# Side-chain changes in a nanobody directed at a cupin domain

A surface that mixes aromatic, polar and charged side chains poses a chemical problem: a binder must cover the nonpolar groups without leaving buried polar ones unpaired. The surface examined here belongs to a cupin domain-containing protein from Pseudomonadota, and the binder is a nanobody. All structures and binding outcomes described are computed, not measured.

Target sequence: MFSQYDPKKVEWRRVTDPSCTAFHVEFDYSLLGYDLPSQRLDMMLRYVNQGHCRRHRHRASTMTLVLEGEQHLDEFQPGGTTKRIVRKAGDYAIAPVDALPHDEWGGENGGTVIYSLHAPDGIIFEYFNEDMTETWTTSIEEFVASWEKGSVYGWQPEAAGRRNVRAGPRPVTGGARNSPGPVRPG

Starting nanobody: QVKLEESGGGLVQAGRSLRLSCAASEHNEDFFLIGWFRQAPGKERESVAVIRNLIDRVSYADSVKGRFTISRDNAKKTLYLQMNSLKPEDTAVYYCAALGDIFGPIYSWGQGTQVTVSS

Numbering runs sequentially along each chain, following no antibody scheme. Target residues are identified as such; all others are the nanobody's. Each trial modifies the best design so far, and its changes are carried forward only if predicted binding improves.

## R52A+P105I

In CDR2, R52 forms a salt bridge with target E142 and a hydrogen bond to the backbone of target T137; in CDR3, P105 rests on target W136. The R52A+P105I variant is predicted to show far weaker binding than the starting design. No reliable pose emerges. Alanine can make neither of arginine's bonds, although the isoleucine may share the blame.

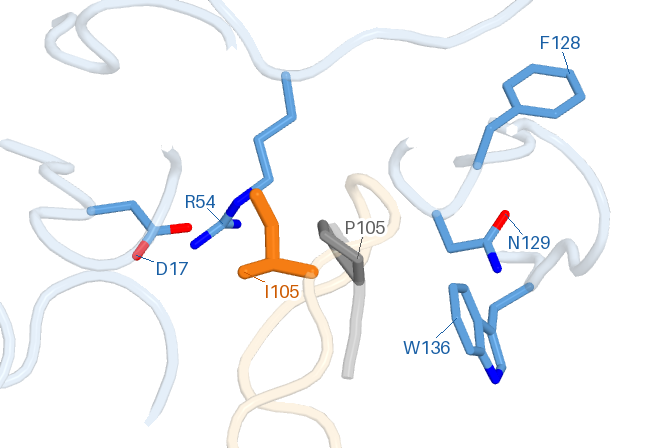
P105I, overlaid on the earlier pose near target D17, R54 and W136, with the old side chain gray, the new one orange and target residues blue. Each close-up shows one of several predicted models, with close polar atoms joined by dashes; the description keeps to bonds found in a majority of the models.

## L33M+R52D

L33, in CDR1, has no steady contact, while R52 holds target T137 and E142. Following L33M+R52D, predicted binding is greatly reduced. The complex again cannot be placed with confidence, plausibly because aspartate sets a negative charge against the target's glutamate.

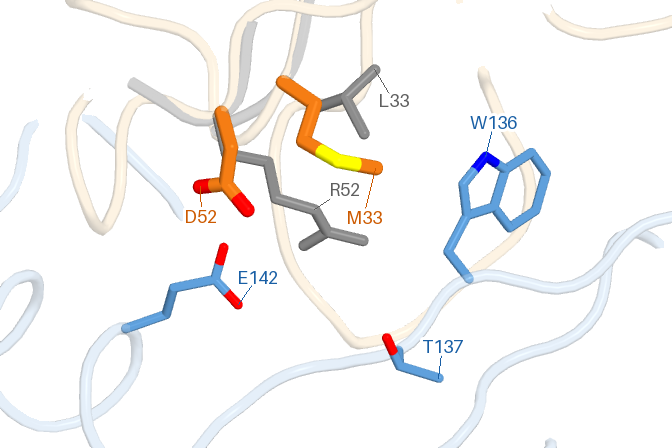
L33M+R52D, overlaid on the earlier pose beside target W136, T137 and E142.

## L33W+I106F

Neither L33 nor I106, in CDR3, touches the target consistently. The binder bearing L33W+I106F is expected to engage about as tightly as the starting design, and is not kept. Both new rings reach target W136 in a shifted pose; these contacts do not explain the lack of gain.

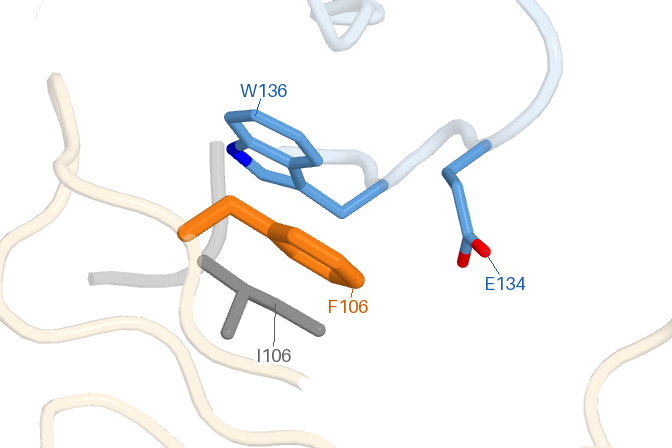
I106F with target E134 and W136.

## F103V+I106V

F103, in CDR3, nestles among target V15, F27, Y29, Y127 and F143, and its backbone bonds to target R54; I106 has no regular partner. The F103V+I106V variant is predicted to show weaker binding than the starting design. V103 only grazes target Y127, V106 remains unengaged, and I102 slips from target F143 to E142. Valine seems too small for this aromatic pocket.

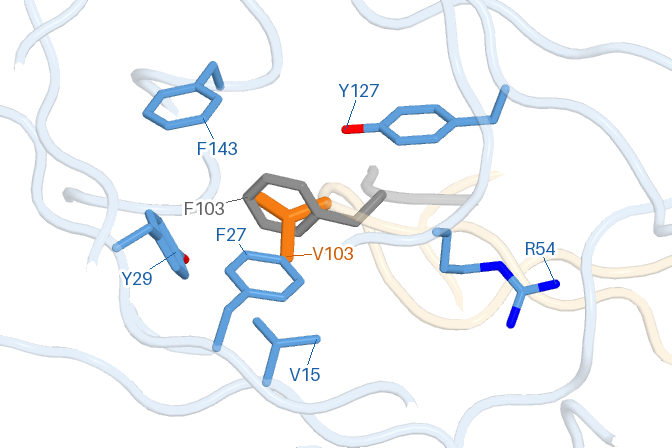
F103V with target V15, F27, Y29, Y127 and F143.

## D101G+I102L

In CDR3, D101 pairs with target R54 and lies against target Y153 and G154. I102 contacts target T138, F143 and S146, its backbone bonding to T138. Following D101G+I102L, predicted binding is essentially unaltered, so neither change is kept. G101 loses its contacts, while L102 preserves isoleucine's and adds target E142. New packing against target W136 and W155 may offset the lost salt bridge.

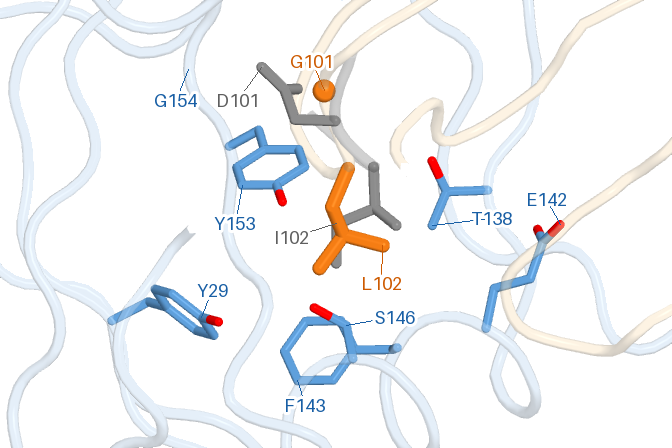
D101G+I102L with target T138, F143, S146 and Y153.

## P105G+Y107W

P105 lies on target W136, whereas Y107, also in CDR3, makes no lasting contact. The binder bearing P105G+Y107W is predicted to engage more tightly than the starting design and becomes the best design so far. W107 now meets target W136, which G105 only brushes. In the shifted pose F32 gains target T138, D101 gains target V152, and F103 leaves target Y127. Glycine may free the loop to present the broad indole ring, but the two effects cannot be separated.

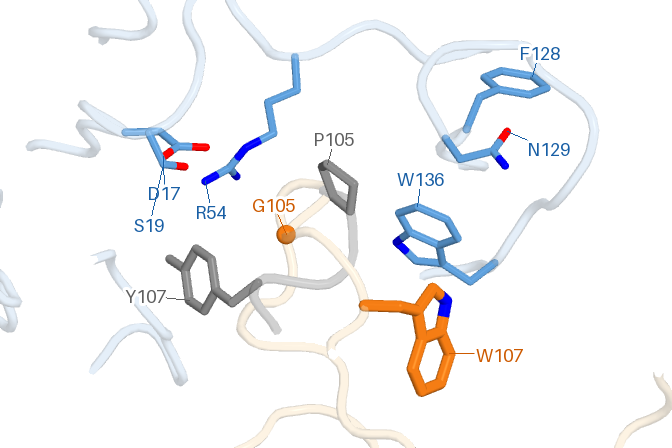
P105G+Y107W with target D17, R54 and W136.

## L99P+I102V

L99, in CDR3, touches target W136; I102 contacts target F143 and S146 and bonds to T138. The L99P+I102V variant is expected to show weaker binding than the best design so far. P99 retains target W136, while V102 loses target F143 despite adding a backbone bond to target Y127. Valine's shorter reach or proline's rigidity could be responsible.

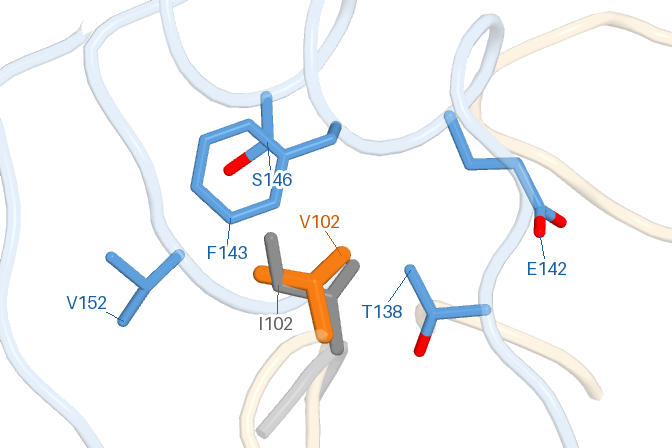
I102V with target T138, F143 and S146.

## F31G+W107M+S108I

F31, in CDR1, skims target Y153, W107 covers target W136, and S108, in CDR3, touches target W155. Following F31G+W107M+S108I, predicted binding is reduced. G31 gains a backbone bond to target G154 and M107 still reaches target W136, but I108 loses its partner. Methionine may be a poor substitute for a flat ring, though any of the three could contribute.

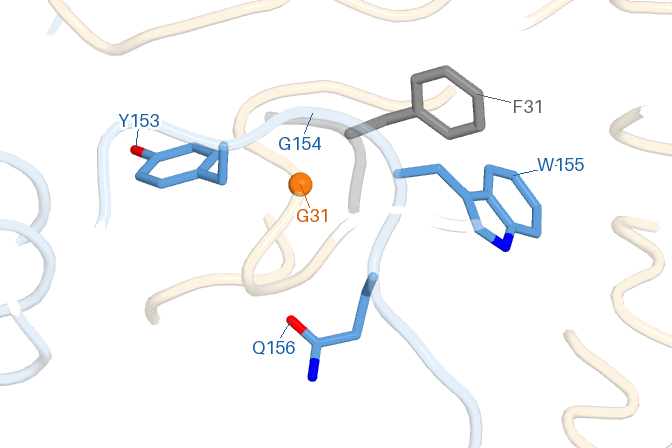
F31G with target Y153, G154 and W155.

## R52A+S108Q

R52 bonds to target T137 and E142, and S108 abuts target W155. The binder bearing R52A+S108Q is expected to engage less tightly than the best design so far. A52 scarcely reaches target E142, Q108 has no stable contact, and L54 in CDR2 loses target E142 and Y153. The arginine probably helps seat its whole loop.

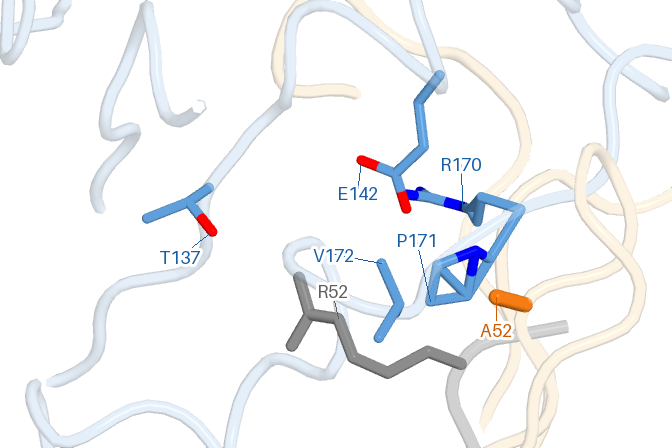
R52A with target T137, E142 and V172.

## I55M+I102R+S108D

I55, in CDR2, leans on target E141 and E142, I102 on target F143 and S146, and S108 on target W155. The I55M+I102R+S108D variant is predicted to show far weaker binding than the best design so far. Its placement is too uncertain to assign contacts. A long, charged arginine in isoleucine's confined space is one plausible cause.

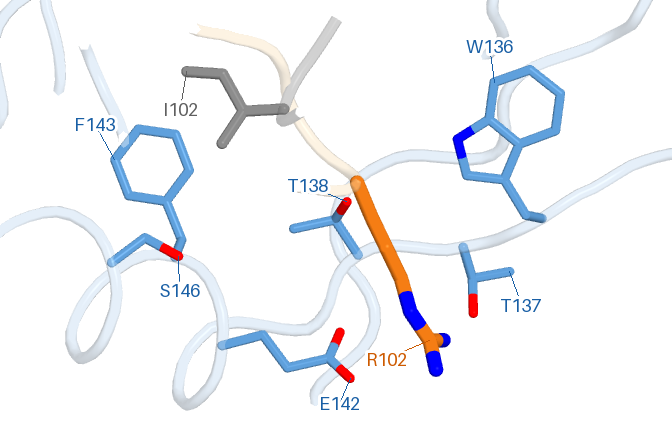
I102R with target T138, F143 and S146.

## F103E+G104W

F103 sits among target V15, F27, Y29, F143 and V152; neighbouring G104 lightly touches target R54, Y127 and W136. Following F103E+G104W, predicted binding is greatly reduced. E103 has no steady contact, W104 lands on target Y153, and F32 and L54 lose packing as the pose moves. Burying a carboxylate in a nonpolar pocket is costly, and tryptophan's bulk may compound the problem.

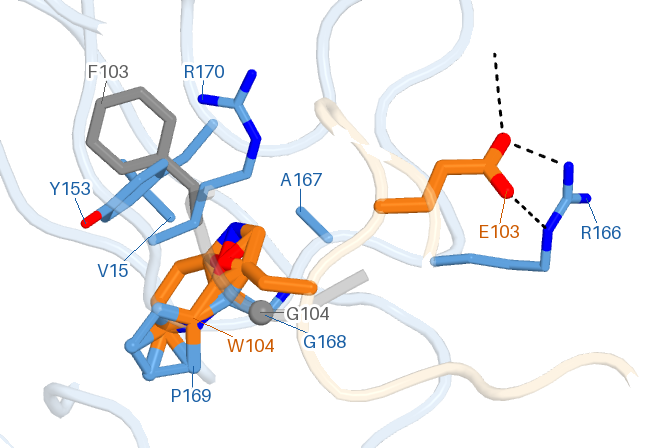
F103E+G104W, with the old binder overlaid on the new pose, near target V15, Y153 and R166.

## R52K+D101N+F103H

R52 and D101 form salt bridges with target E142 and R54, respectively, while F103 fills the aromatic pocket. The binder bearing R52K+D101N+F103H is predicted to engage far less tightly than the best design so far. K52 keeps its salt bridge but not the bond to target T137, and N101 loses its charge pairing. H103 touches target V15 and bonds to Y29, yet misses target F27 and F143. These similar-looking replacements apparently each preserve only part of the original chemistry.

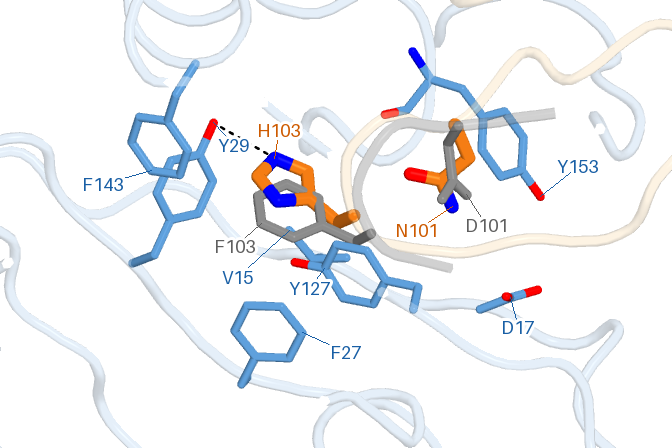
D101N+F103H with target V15, F27, Y29, F143 and Y153.

## L33F+L99N

L33 has only marginal contact with target E142, and L99 rests against target W136. The L33F+L99N variant is expected to show weaker binding than the best design so far. F33 finds target P182, N99 almost leaves target W136, and L54 and D101 lose some packing. A polar amide likely covers the indole less well than leucine does.

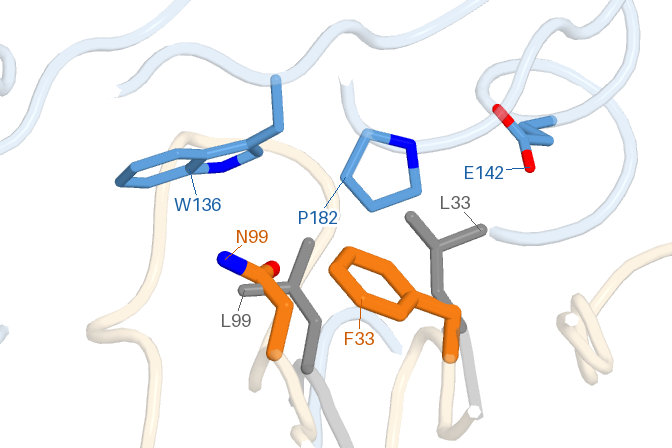
L33F+L99N with target W136, E142 and P182.

## D30G+R57K+I106D

D30, in CDR1, grazes target Y153 and G154; R57, in CDR2, pairs with target E141; I106 brushes target S19 and W155. Following D30G+R57K+I106D, predicted binding is enhanced, and all three changes enter the best design so far. The new residues themselves make little or no contact. However, E29 now lies against and bonds to target Y153, and the F31 backbone bonds to target G154. Glycine may let CDR1 settle closer, though no single change can be credited.

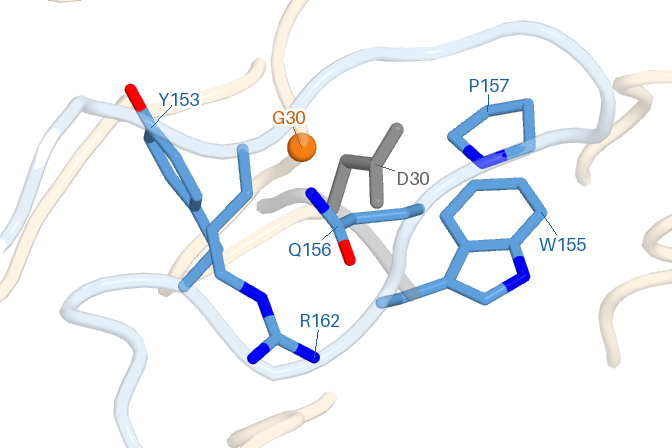
D30G with target Y153, W155, Q156 and P157.

## I102L+F103I

I102 touches target F143 and V152, with backbone bonds to target T138 and V152, and F103 occupies its pocket. The binder bearing I102L+F103I is expected to engage less tightly than the best design so far. L102 contacts target T138 and F143, its backbone bonding to target W136 instead. I103 reaches target V15, Y127 and F143 but not F27 or Y29, and the recent CDR1 bonds disappear. Hydrophobicity alone seems not to replace the ring.

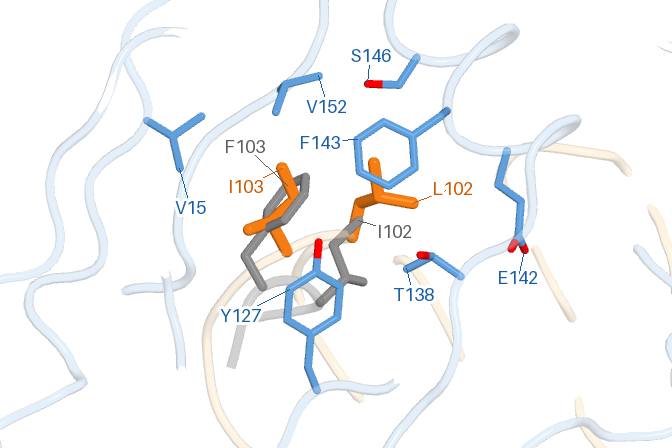
I102L+F103I with target V15, Y127, T138 and F143.

## F32Y+K57T+I102L

F32, in CDR1, lies on target E142, K57 just reaches target E141, and I102 contacts target T138, F143 and V152. The F32Y+K57T+I102L variant is predicted to show weaker binding than the best design so far. Y32 adds hydrogen bonds to target T138 and E142, but T57 is unengaged, L102 loses target V152, and E29 leaves target Y153. New salt bridges, from D101 to target R162 and D106 to target R54, apparently fail to compensate.

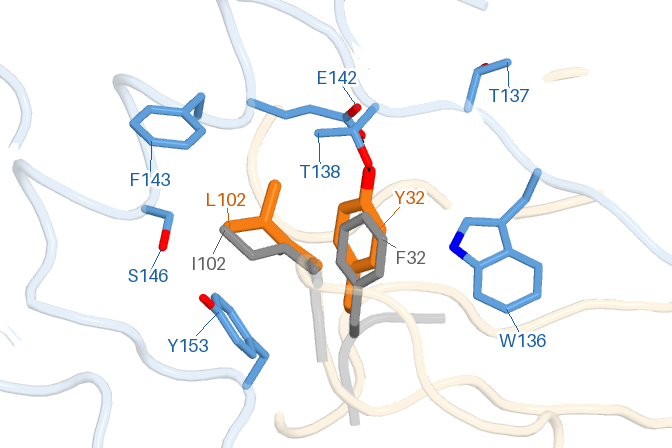
F32Y+I102L with target T138, E142 and F143.

## F32Y+G104I

F32 rests on target E142, and the G104 backbone bonds to target R54. Following F32Y+G104I, predicted binding is enhanced, making this the best design so far. Y32 keeps its packing and hydrogen-bonds to target T138, E142 and the T137 backbone. I104 lies against target D17 and makes a backbone bond to target W136. G105 also bonds to target D17 and F103 gains target F125, although the CDR1 bonds to target Y153 and G154 lapse. Tyrosine's hydroxyl suits this polar patch, but since F32Y also appeared in the preceding, weaker prediction, the accompanying changes evidently matter.

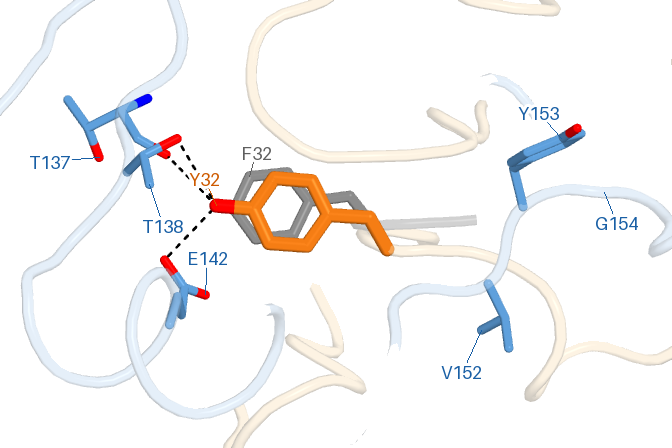
F32Y with target T137, T138 and E142.

## E29H+I102N

E29, in CDR1, now has no steady partner, while I102 sits against target T138 and S146. The binder bearing E29H+I102N is predicted to engage far less tightly than the best design so far. H29 skims target W155 and N102 only grazes target T16. F103 loses target F27 and F125, and I104 its bond to target W136, suggesting that a polar residue at 102 unseats the neighbouring stretch of CDR3.

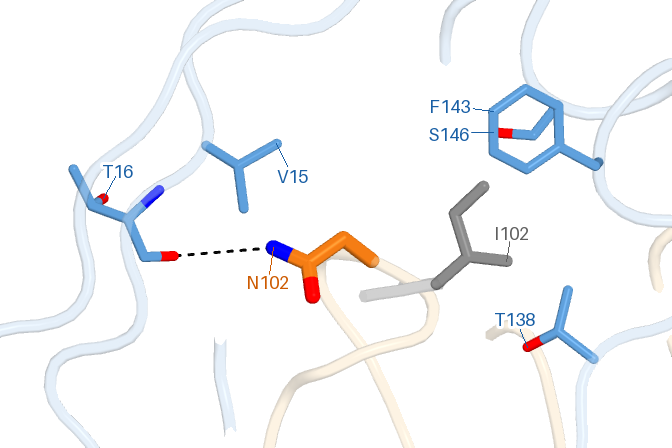
I102N with target T16, T138 and S146.

## What the target asks of a binder

The best design overall carries D30G+F32Y+R57K+G104I+P105G+I106D+Y107W. It is predicted to bind far more strongly than the starting nanobody, through a confidently modelled interface.

Final nanobody: QVKLEESGGGLVQAGRSLRLSCAASEHNEGFYLIGWFRQAPGKERESVAVIRNLIDKVSYADSVKGRFTISRDNAKKTLYLQMNSLKPEDTAVYYCAALGDIFIGDWSWGQGTQVTVSS

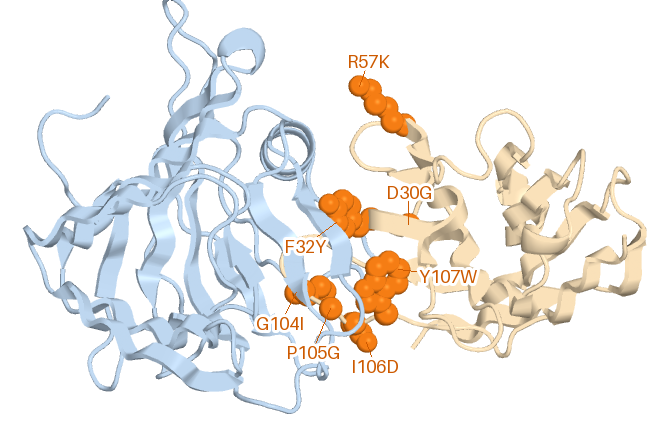
The final complex, with the target pale blue, the binder pale orange and side chains that differ from the start as orange spheres.

Because changes were made in groups, preferences at individual positions remain inferences. The predictions favor a nonpolar core in CDR3: phenylalanine at 103, among target V15, F27, Y29, F125 and F143, and isoleucine at 102, against target T138 and S146. Leucine at 99 and tryptophan at 107 cover target W136, while I104 and G105 supply backbone bonds to target W136 and D17, respectively.

Beside this core, they favor hydrogen-bond donors and positive charge. R52 and Y32 converge on target E142 and the T137 backbone, and L54 and I55 lie along the helix bearing that glutamate. In the final model, K57 pairs with target E141 and framework R45 with target E134.

They argue against replacing R52 or F103, against polar or charged side chains at 102, and against proline or asparagine at 99. Added bulk at 33 brings no predicted gain in the combinations tried, so extra contacts appear worthwhile only when the aromatic pocket stays filled and the bonds around target E142 stay intact.